Scientist: An isoleucine in a loop, touched by several binder side chains at once, marks this site on the dinitrogenase iron-molybdenum cofactor biosynthesis protein from Sulfuricurvum. The binder is a nanobody, numbered sequentially rather than by an antibody scheme.

The target is: MHQRIVFPTNEHHGLLSKRDAHFGRANFYTVVKIGADGTIEDVAVVKNEGHKESGCGGAVENICALGADALIVSGIGGSPLKGFAQKGLSVYYDNTSFNVQQSLLAFLDKQLPKMQPEMSCSHH

The starting binder is: QVQLVESGGGLVQVGGSLRLSCVVSGSVFDWLYIGWYRQAPGKRREMVADINIYGSKKYAGSVKGRFTISRDNAKKTSYLQMNNVKPEDTGVYYCRLVYDRIYWGQGTQVTVSS

Backbone model:
Amino acid sequence: MHQRIVFPTNEHHGLLSKRDAHFGRANFYTVVKIGADGTIEDVAVVKNEGHKESGCGGAVENICALGADALIVSGIGGSPLKGFAQKGLSVYYDNTSFNVQQSLLAFLDKQLPKMQPEMSCSHH
Amino acid sequence: QVQLVESGGGLVQVGGSLRLSCVVSGSVFDWLYIGWYRQAPGKRREMVADINIYGSKKYAGSVKGRFTISRDNAKKTSYLQMNNVKPEDTGVYYCRLVYDRIYWGQGTQVTVSS
Repeated sequence: MHQRIVFPTNEHHGLLSKRDAHFGRANFYTVVKIGADGTIEDVAVVKNEGHKESGCGGAVENICALGADALIVSGIGGSPLKGFAQKGLSVYYDNTSFNVQQSLLAFLDKQLPKMQPEMSCSHH
Repeated sequence: QVQLVESGGGLVQVGGSLRLSCVVSGSVFDWLYIGWYRQAPGKRREMVADINIYGSKKYAGSVKGRFTISRDNAKKTSYLQMNNVKPEDTGVYYCRLVYDRIYWGQGTQVTVSS
């Protein structure tokens, strides 16, 4: 099973890029493609061109347009999390990894918890 | 800049052995994976062996038990030990590094003759 995993980043240095805590305002999205055998097949960096105009609502659409299966965040509000869930994109939490490489290894080792939107309309 | 230089390719008889080396140059530290891929004429490039930063190894089914990958982080080198080679092992062998992004070497030819 192929997976495309998105990391919001401050830099365009691939796996070495520092992760950005603000997924919607990140300058870049670093996209890692994982093959069915767990092999890293590609590392791409996409510039976040919508962050100045759309705010966080547009960020959900922009990230989903990358064809991602998973997004790794250090934090996310309830409204965007629900938006990703409605689009079928899984969101995982990582507040300790410095760069994409560390976060990716933690994700592949299944060490990152999957975030679930609340079942009620309460705030996150 | 990051460069990968393969060596050790050449002519080897069926059933023989050959050792390939890949030296990584440049400012590269704690690379995530290094591995070997091969391409026969008219075929797609295929994974042969891969080893991650923790030493975990993967092999193509066609080489399992005959080939061994290793890495020496101090020398920035990966080795592919090819034993009991078969005609189907003929091809260009490429070193692949996963660091900040994916890097490829220029390749070294291995030709298995009877």

Colleague: That is target Ile40. Binder Tyr33 and Val98 rest against it, and binder Arg96 hydrogen-bonds to its backbone. Every structure we discuss, and every gain, loss or tie, is computed rather than measured.

Scientist: In the first round, does mutating binder tyrosine 54 to arginine reduce affinity?

Colleague: No, it raises predicted affinity greatly. In CDR2, the tyrosine lies against target Leu105, on a helix. Arginine keeps that contact and adds a salt bridge to target Asp109, probably because its long carbon stem can cover the leucine while its charged tip reaches the acid. This becomes the current lead.

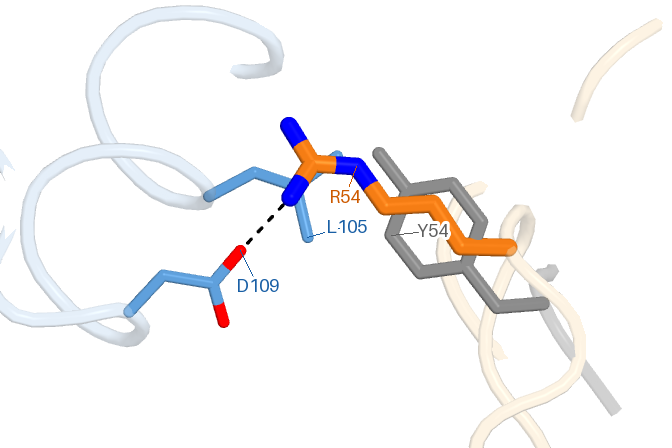
Binder tyrosine 54 to arginine beside target Leu105 and Asp109, with the old side chain gray, the new one orange and target residues blue. These views use one predicted model apiece and draw its polar contacts as dashes; the discussion ignores those that don't recur across predictions.

Scientist: What is the expected affinity change for aspartate 100 to phenylalanine?

Colleague: A large decrease. Binder Asp100, in CDR3, touches target Leu16 and shares a backbone hydrogen bond with target Leu15. With phenylalanine, the binder cannot be placed reliably, so the mutation is dropped.

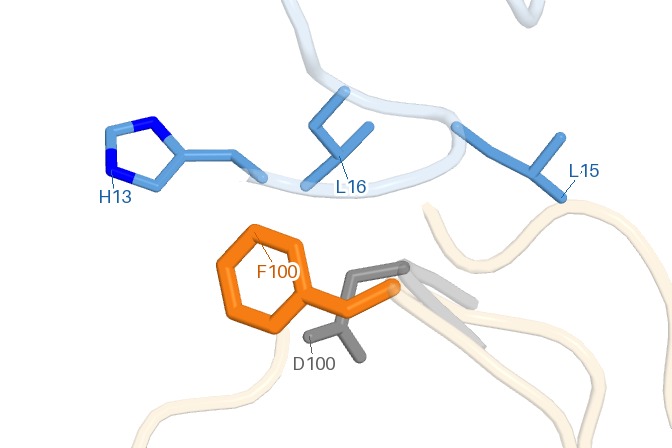
Binder aspartate 100 to phenylalanine, with target His13, Leu15 and Leu16.

Scientist: Suppose someone changes aspartate 100 to tyrosine. Is that an upgrade?

Colleague: No, a steep predicted downgrade, again without a dependable binding arrangement. Adding a hydroxyl to the ring does not make up for losing aspartate.

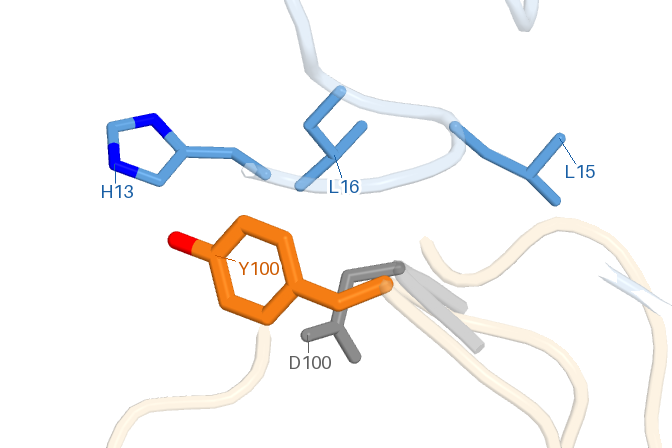
Binder aspartate 100 to tyrosine, with target His13, Leu15 and Leu16.

Scientist: Do leucine 32 to threonine and aspartate 50 to serine together reduce affinity?

Colleague: Yes, sharply, in the prediction. Binder Leu32, in CDR1, sits against target Gln101 and Leu105, whereas threonine only brushes target Leu15, Leu16 and Gln101. In CDR2, serine loses the aspartate's faint contact with target Thr39. The binder moves, and its Asp30 loses a backbone hydrogen bond to target Gln101. Neither mutation can be blamed alone, and neither is kept.

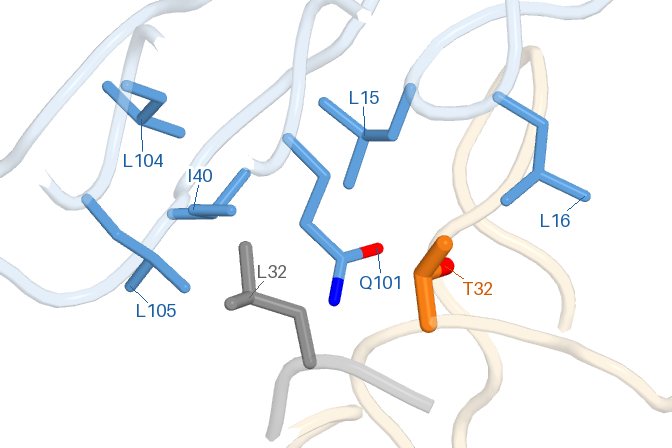
Binder leucine 32 to threonine, with target Leu15, Leu16, Gln101 and Leu105 among the residues drawn.

Scientist: What change is expected from arginine 96 to serine?

Colleague: A large decrease. Binder Arg96 reaches from CDR3 to the backbone of target Ile40. Serine is probably too short to make that hydrogen bond, and no trustworthy placement emerges.

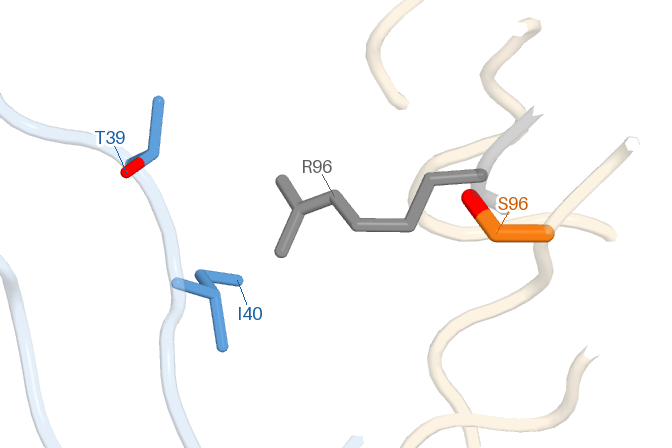
Binder arginine 96 to serine, with target Thr39 and Ile40.

Scientist: Would aspartate 50 to leucine plus aspartate 100 to tyrosine be an upgrade?

Colleague: No, a severe modelled downgrade. The aspartates' contacts, faint with target Thr39 and firmer with target Leu15 and Leu16, give way to an uncertain arrangement. The tyrosine already fares badly alone, and leucine does not rescue it.

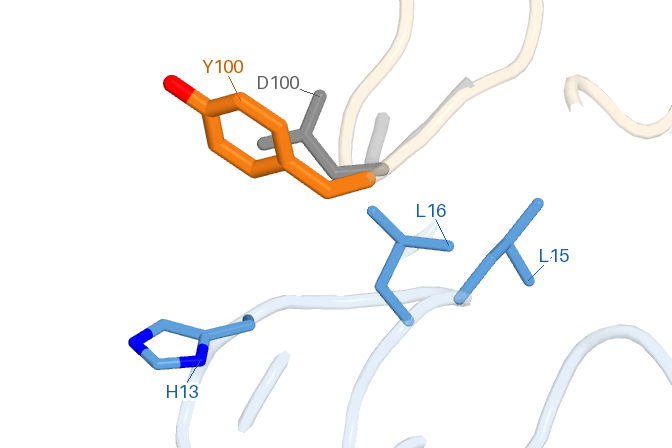
Binder aspartate 100 to tyrosine in the double mutant, with target His13, Leu15 and Leu16.

Scientist: Does arginine 54 to lysine, with valine 98 to isoleucine, reduce affinity?

Colleague: Yes, predicted affinity falls far. Lysine keeps the salt bridge to target Asp109 but leaves target Leu105. Isoleucine, in CDR3, keeps target Ile40 and also reaches target Val43. The binder repositions, losing the helix contacts of its Asp30 and Leu32. Keeping the salt bridge is evidently not enough here, though either mutation could be responsible.

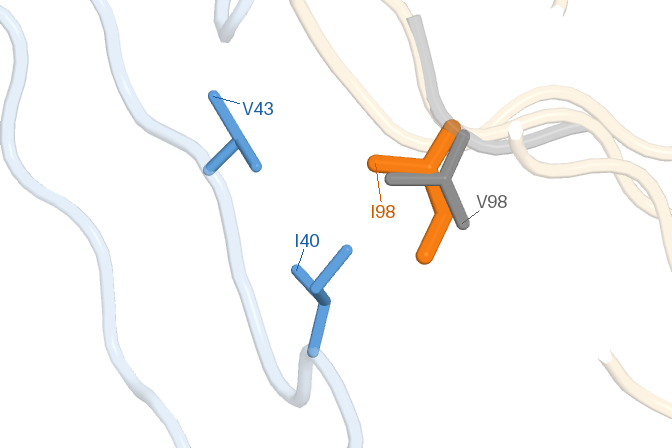
Binder valine 98 to isoleucine, with target Ile40 and Val43 and the old binder overlaid on the new pose.

Scientist: What is expected for arginine 101 to phenylalanine?

Colleague: No predicted change to speak of. Binder Arg101, in CDR3, grazes target Val43, while the ring lies against target His13, Gly14, Val43 and Val45. The contacts do not explain why this brings no gain. The current lead stays.

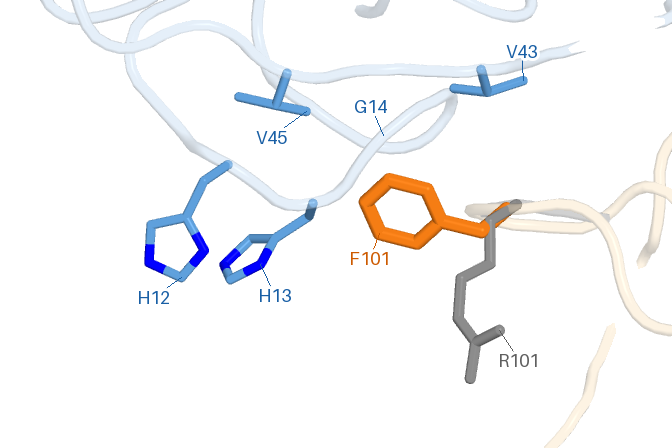
Binder arginine 101 to phenylalanine, with target His12, His13, Gly14, Val43 and Val45.

Scientist: Suppose someone changes arginine 96 to tyrosine. An upgrade?

Colleague: No, a predicted downgrade. Tyrosine only skims target Thr39, and the hydrogen bond to target Ile40 is gone. As with serine, this suggests that arginine's reach and donor groups suit that backbone.

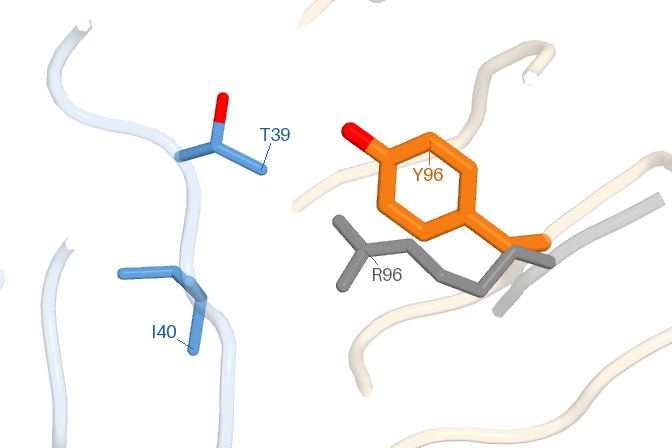
Binder arginine 96 to tyrosine, with target Thr39 and Ile40.

Scientist: Do arginine 54 to aspartate and tyrosine 99 to phenylalanine reduce affinity?

Colleague: Yes, the computed loss is large. Aspartate holds neither target Leu105 nor Asp109, which may repel it, and binder Asp30 loses its bond to target Gln101. In CDR3, phenylalanine touches target Leu16 just as tyrosine does. That points toward binder position 54, but this round does not isolate it.

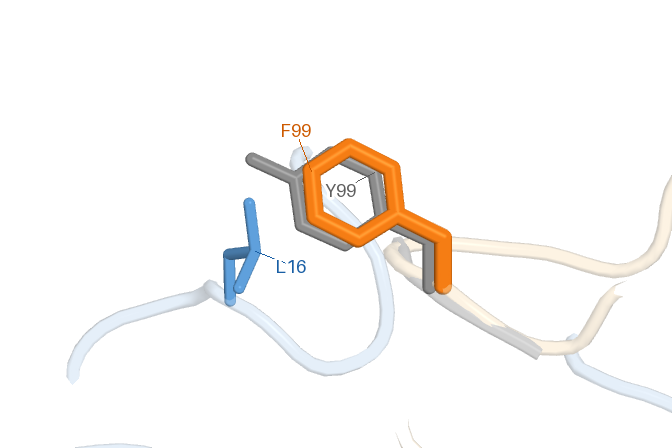
Binder tyrosine 99 to phenylalanine, with target Leu16.

Scientist: What should we expect from aspartate 100 to glycine?

Colleague: A large predicted decrease, with no reliable placement against target Leu15 and Leu16. Since removing the side chain hurts as enlarging it does, bulk alone is no explanation. Aspartate may help set the loop's shape.

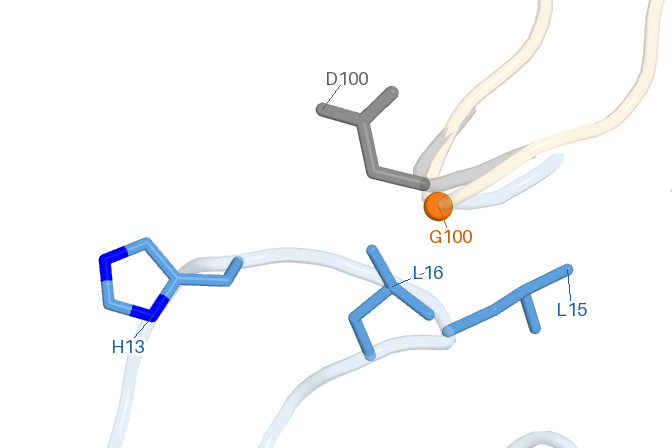
Binder aspartate 100 to glycine, with target His13, Leu15 and Leu16.

Scientist: Would tyrosine 33 to asparagine with isoleucine 102 to threonine be an upgrade?

Colleague: No, a heavy predicted downgrade. In CDR1, asparagine still touches target Ile40. In CDR3, threonine trades the isoleucine's packing against target Ile40, Glu41 and Asp42 for a hydrogen bond to that aspartate. Binder Trp31 and Ile53 take over helix contacts from binder Asp30 and Leu32. Less nonpolar cover for target Ile40 may be the cost, but the two mutations cannot be judged separately.

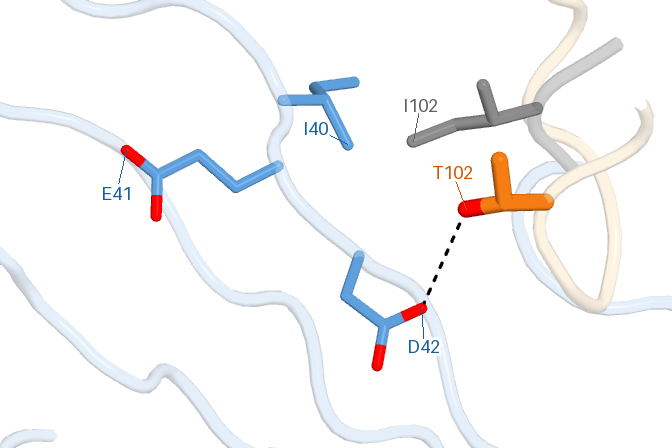
Binder isoleucine 102 to threonine, with target Ile40, Glu41 and Asp42.

Scientist: Does tyrosine 33 to isoleucine, with aspartate 100 to proline, reduce affinity?

Colleague: Yes, the predicted loss is major, and the complex is uncertain. CDR1 gives up the ring that meets target Ile40, while proline constrains CDR3 and lacks a backbone NH, possibly disturbing the pairing with target Leu15. Their effects cannot be separated.

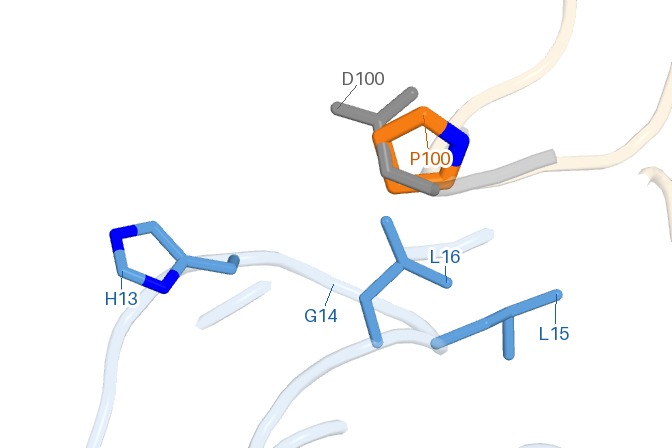
Binder aspartate 100 to proline, overlaid on the earlier design's pose, with target His13, Gly14, Leu15 and Leu16.

Scientist: What is the expected change for arginine 101 to tyrosine?

Colleague: Essentially none. Where arginine only grazes target Val43, tyrosine covers the same patch as phenylalanine and adds hydrogen bonds to the backbones of target His12 and Gly14. Again, extra contacts bring no predicted gain, so the current lead keeps arginine.

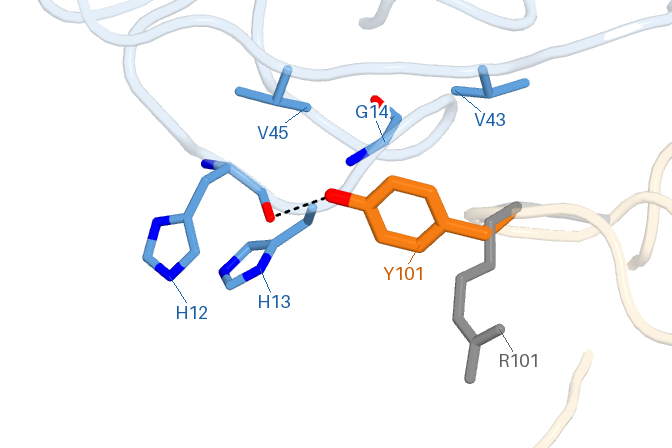
Binder arginine 101 to tyrosine, with target His12, His13, Gly14, Val43 and Val45.

Scientist: Suppose someone changes tryptophan 31 to isoleucine and isoleucine 102 to valine. An upgrade?

Colleague: Yes, a predicted upgrade. In CDR1, isoleucine loses the tryptophan's light touch on target Gln101. Valine gives up the old packing against target Ile40, Glu41 and Asp42, only brushing the last two and target Val43. The binder settles differently: its Asp30 and Leu32 leave the helix, its Tyr33 gains target Leu15 and a hydrogen bond to target Gln101, and its Asn52 bonds to the backbone of target Asp37. The benefit probably lies in that new seating, though neither mutation earns the credit alone. Both join the current lead.

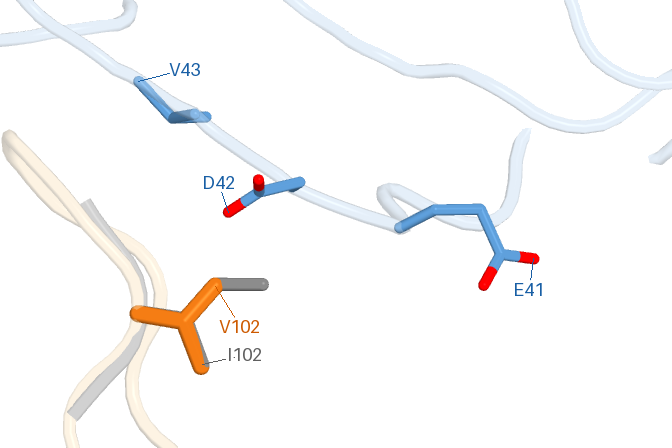
Binder isoleucine 102 to valine, with target Glu41, Asp42 and Val43 and the old binder overlaid on the new pose.

Scientist: Does tyrosine 33 to arginine reduce affinity?

Colleague: Yes, predicted affinity drops steeply. Binder Tyr33 now lies against target Leu15 and Ile40 while bonding to target Gln101. Arginine yields no dependable complex, perhaps because a flexible, charged side chain suits that nonpolar spot poorly.

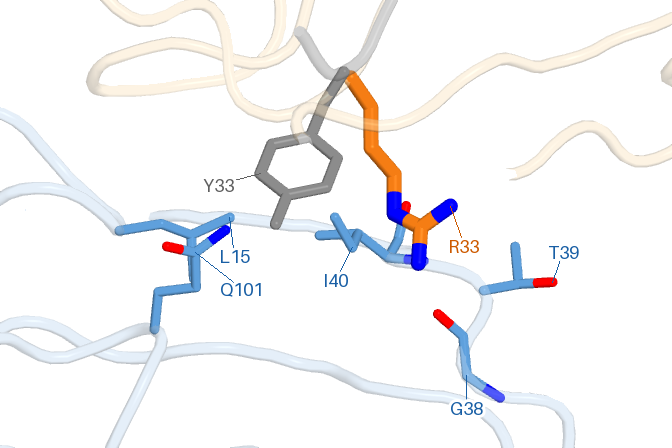
Binder tyrosine 33 to arginine, overlaid on the earlier design's pose, with target Leu15, Gly38, Thr39, Ile40 and Gln101.

Scientist: What change is expected from phenylalanine 29 to aspartate?

Colleague: A large decrease. Neither side chain touches the target consistently, yet the binder shifts. Its Tyr33 and Asn52 lose their recent gains, and its Asp30 and Leu32 return to target Gln101. The phenylalanine may support CDR1's shape from within.

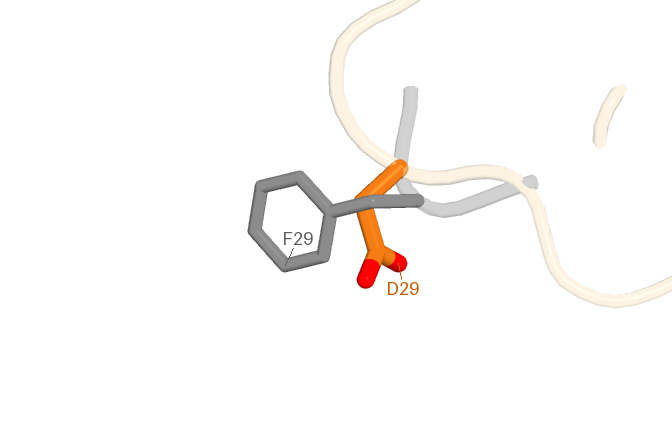
Binder phenylalanine 29 to aspartate, with the old binder overlaid on the new pose and no target residue near enough to draw.

Scientist: Would arginine 101 to leucine be an upgrade?

Colleague: No, a large modelled downgrade. Leucine meets target Val43 more fully than arginine does, but the binder moves. Its Leu32 returns to the helix, while its Tyr33 and Asn52 lose their hydrogen bonds. Those losses probably outweigh the local gain.

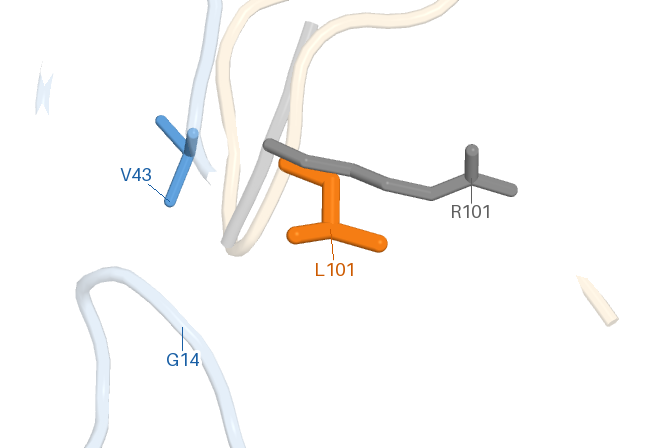
Binder arginine 101 to leucine, with target Gly14 and Val43 and the old binder overlaid on the new pose.

Scientist: Does tyrosine 33 to phenylalanine reduce affinity?

Colleague: Yes, greatly, in the prediction. Without the hydroxyl, the ring keeps target Ile40 but loses target Leu15 and the bond to target Gln101. The binder shifts, regaining CDR3 contacts with target Leu15 and Leu16, while its Asn52 leaves target Asp37 and Gly38. The hydroxyl appears to help anchor this seating, and tyrosine stays.

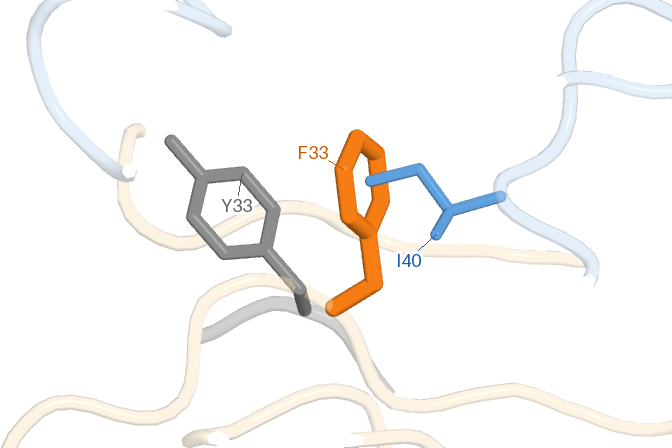
Binder tyrosine 33 to phenylalanine, with target Ile40 and the old binder overlaid on the new pose.

Scientist: Which design comes out best overall?

Colleague: The one carrying tyrosine 54 to arginine, tryptophan 31 to isoleucine and isoleucine 102 to valine. It is predicted to bind far better than the start, with moderate confidence in its interface.

Its sequence is: QVQLVESGGGLVQVGGSLRLSCVVSGSVFDILYIGWYRQAPGKRREMVADINIRGSKKYAGSVKGRFTISRDNAKKTSYLQMNNVKPEDTGVYYCRLVYDRVYWGQGTQVTVSS

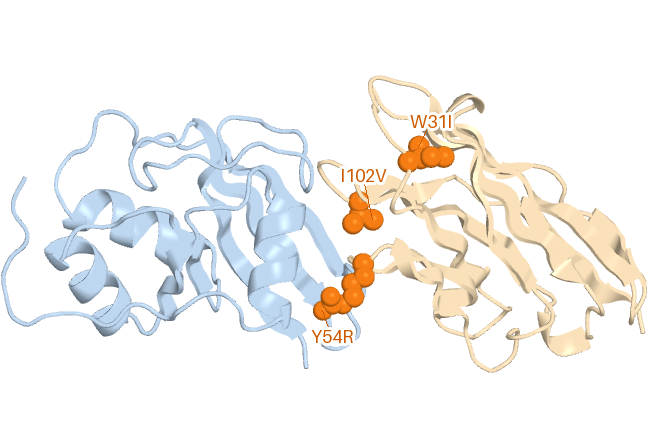
The whole final complex, with the target pale blue, the binder pale orange and side chains that differ from the start as orange spheres.

Scientist: So what does this target want from a binder?

Colleague: The predictions favor nonpolar cover for target Ile40, from binder Tyr33, Ile53 and Val98, with hydrogen bonds to that loop's backbone from binder Asn52, Ile53 and Arg96. At binder position 33 they favor tyrosine, hydroxyl included, and at 54 an arginine that spans target Leu105 and Asp109. They also favor keeping binder Asp100, which ends up against target His13, and binder Phe29, despite its lack of steady contact. The smaller binder Ile31 and Val102 are favored as a pair.

They argue against replacing binder Tyr33, Arg96 or Asp100, and probably against an acid facing target Asp109. At binder position 101, aromatic rings add contacts without predicted benefit in the earlier lead, and leucine costs a great deal in the later one. A new contact seems worth having only if the binder stays well seated.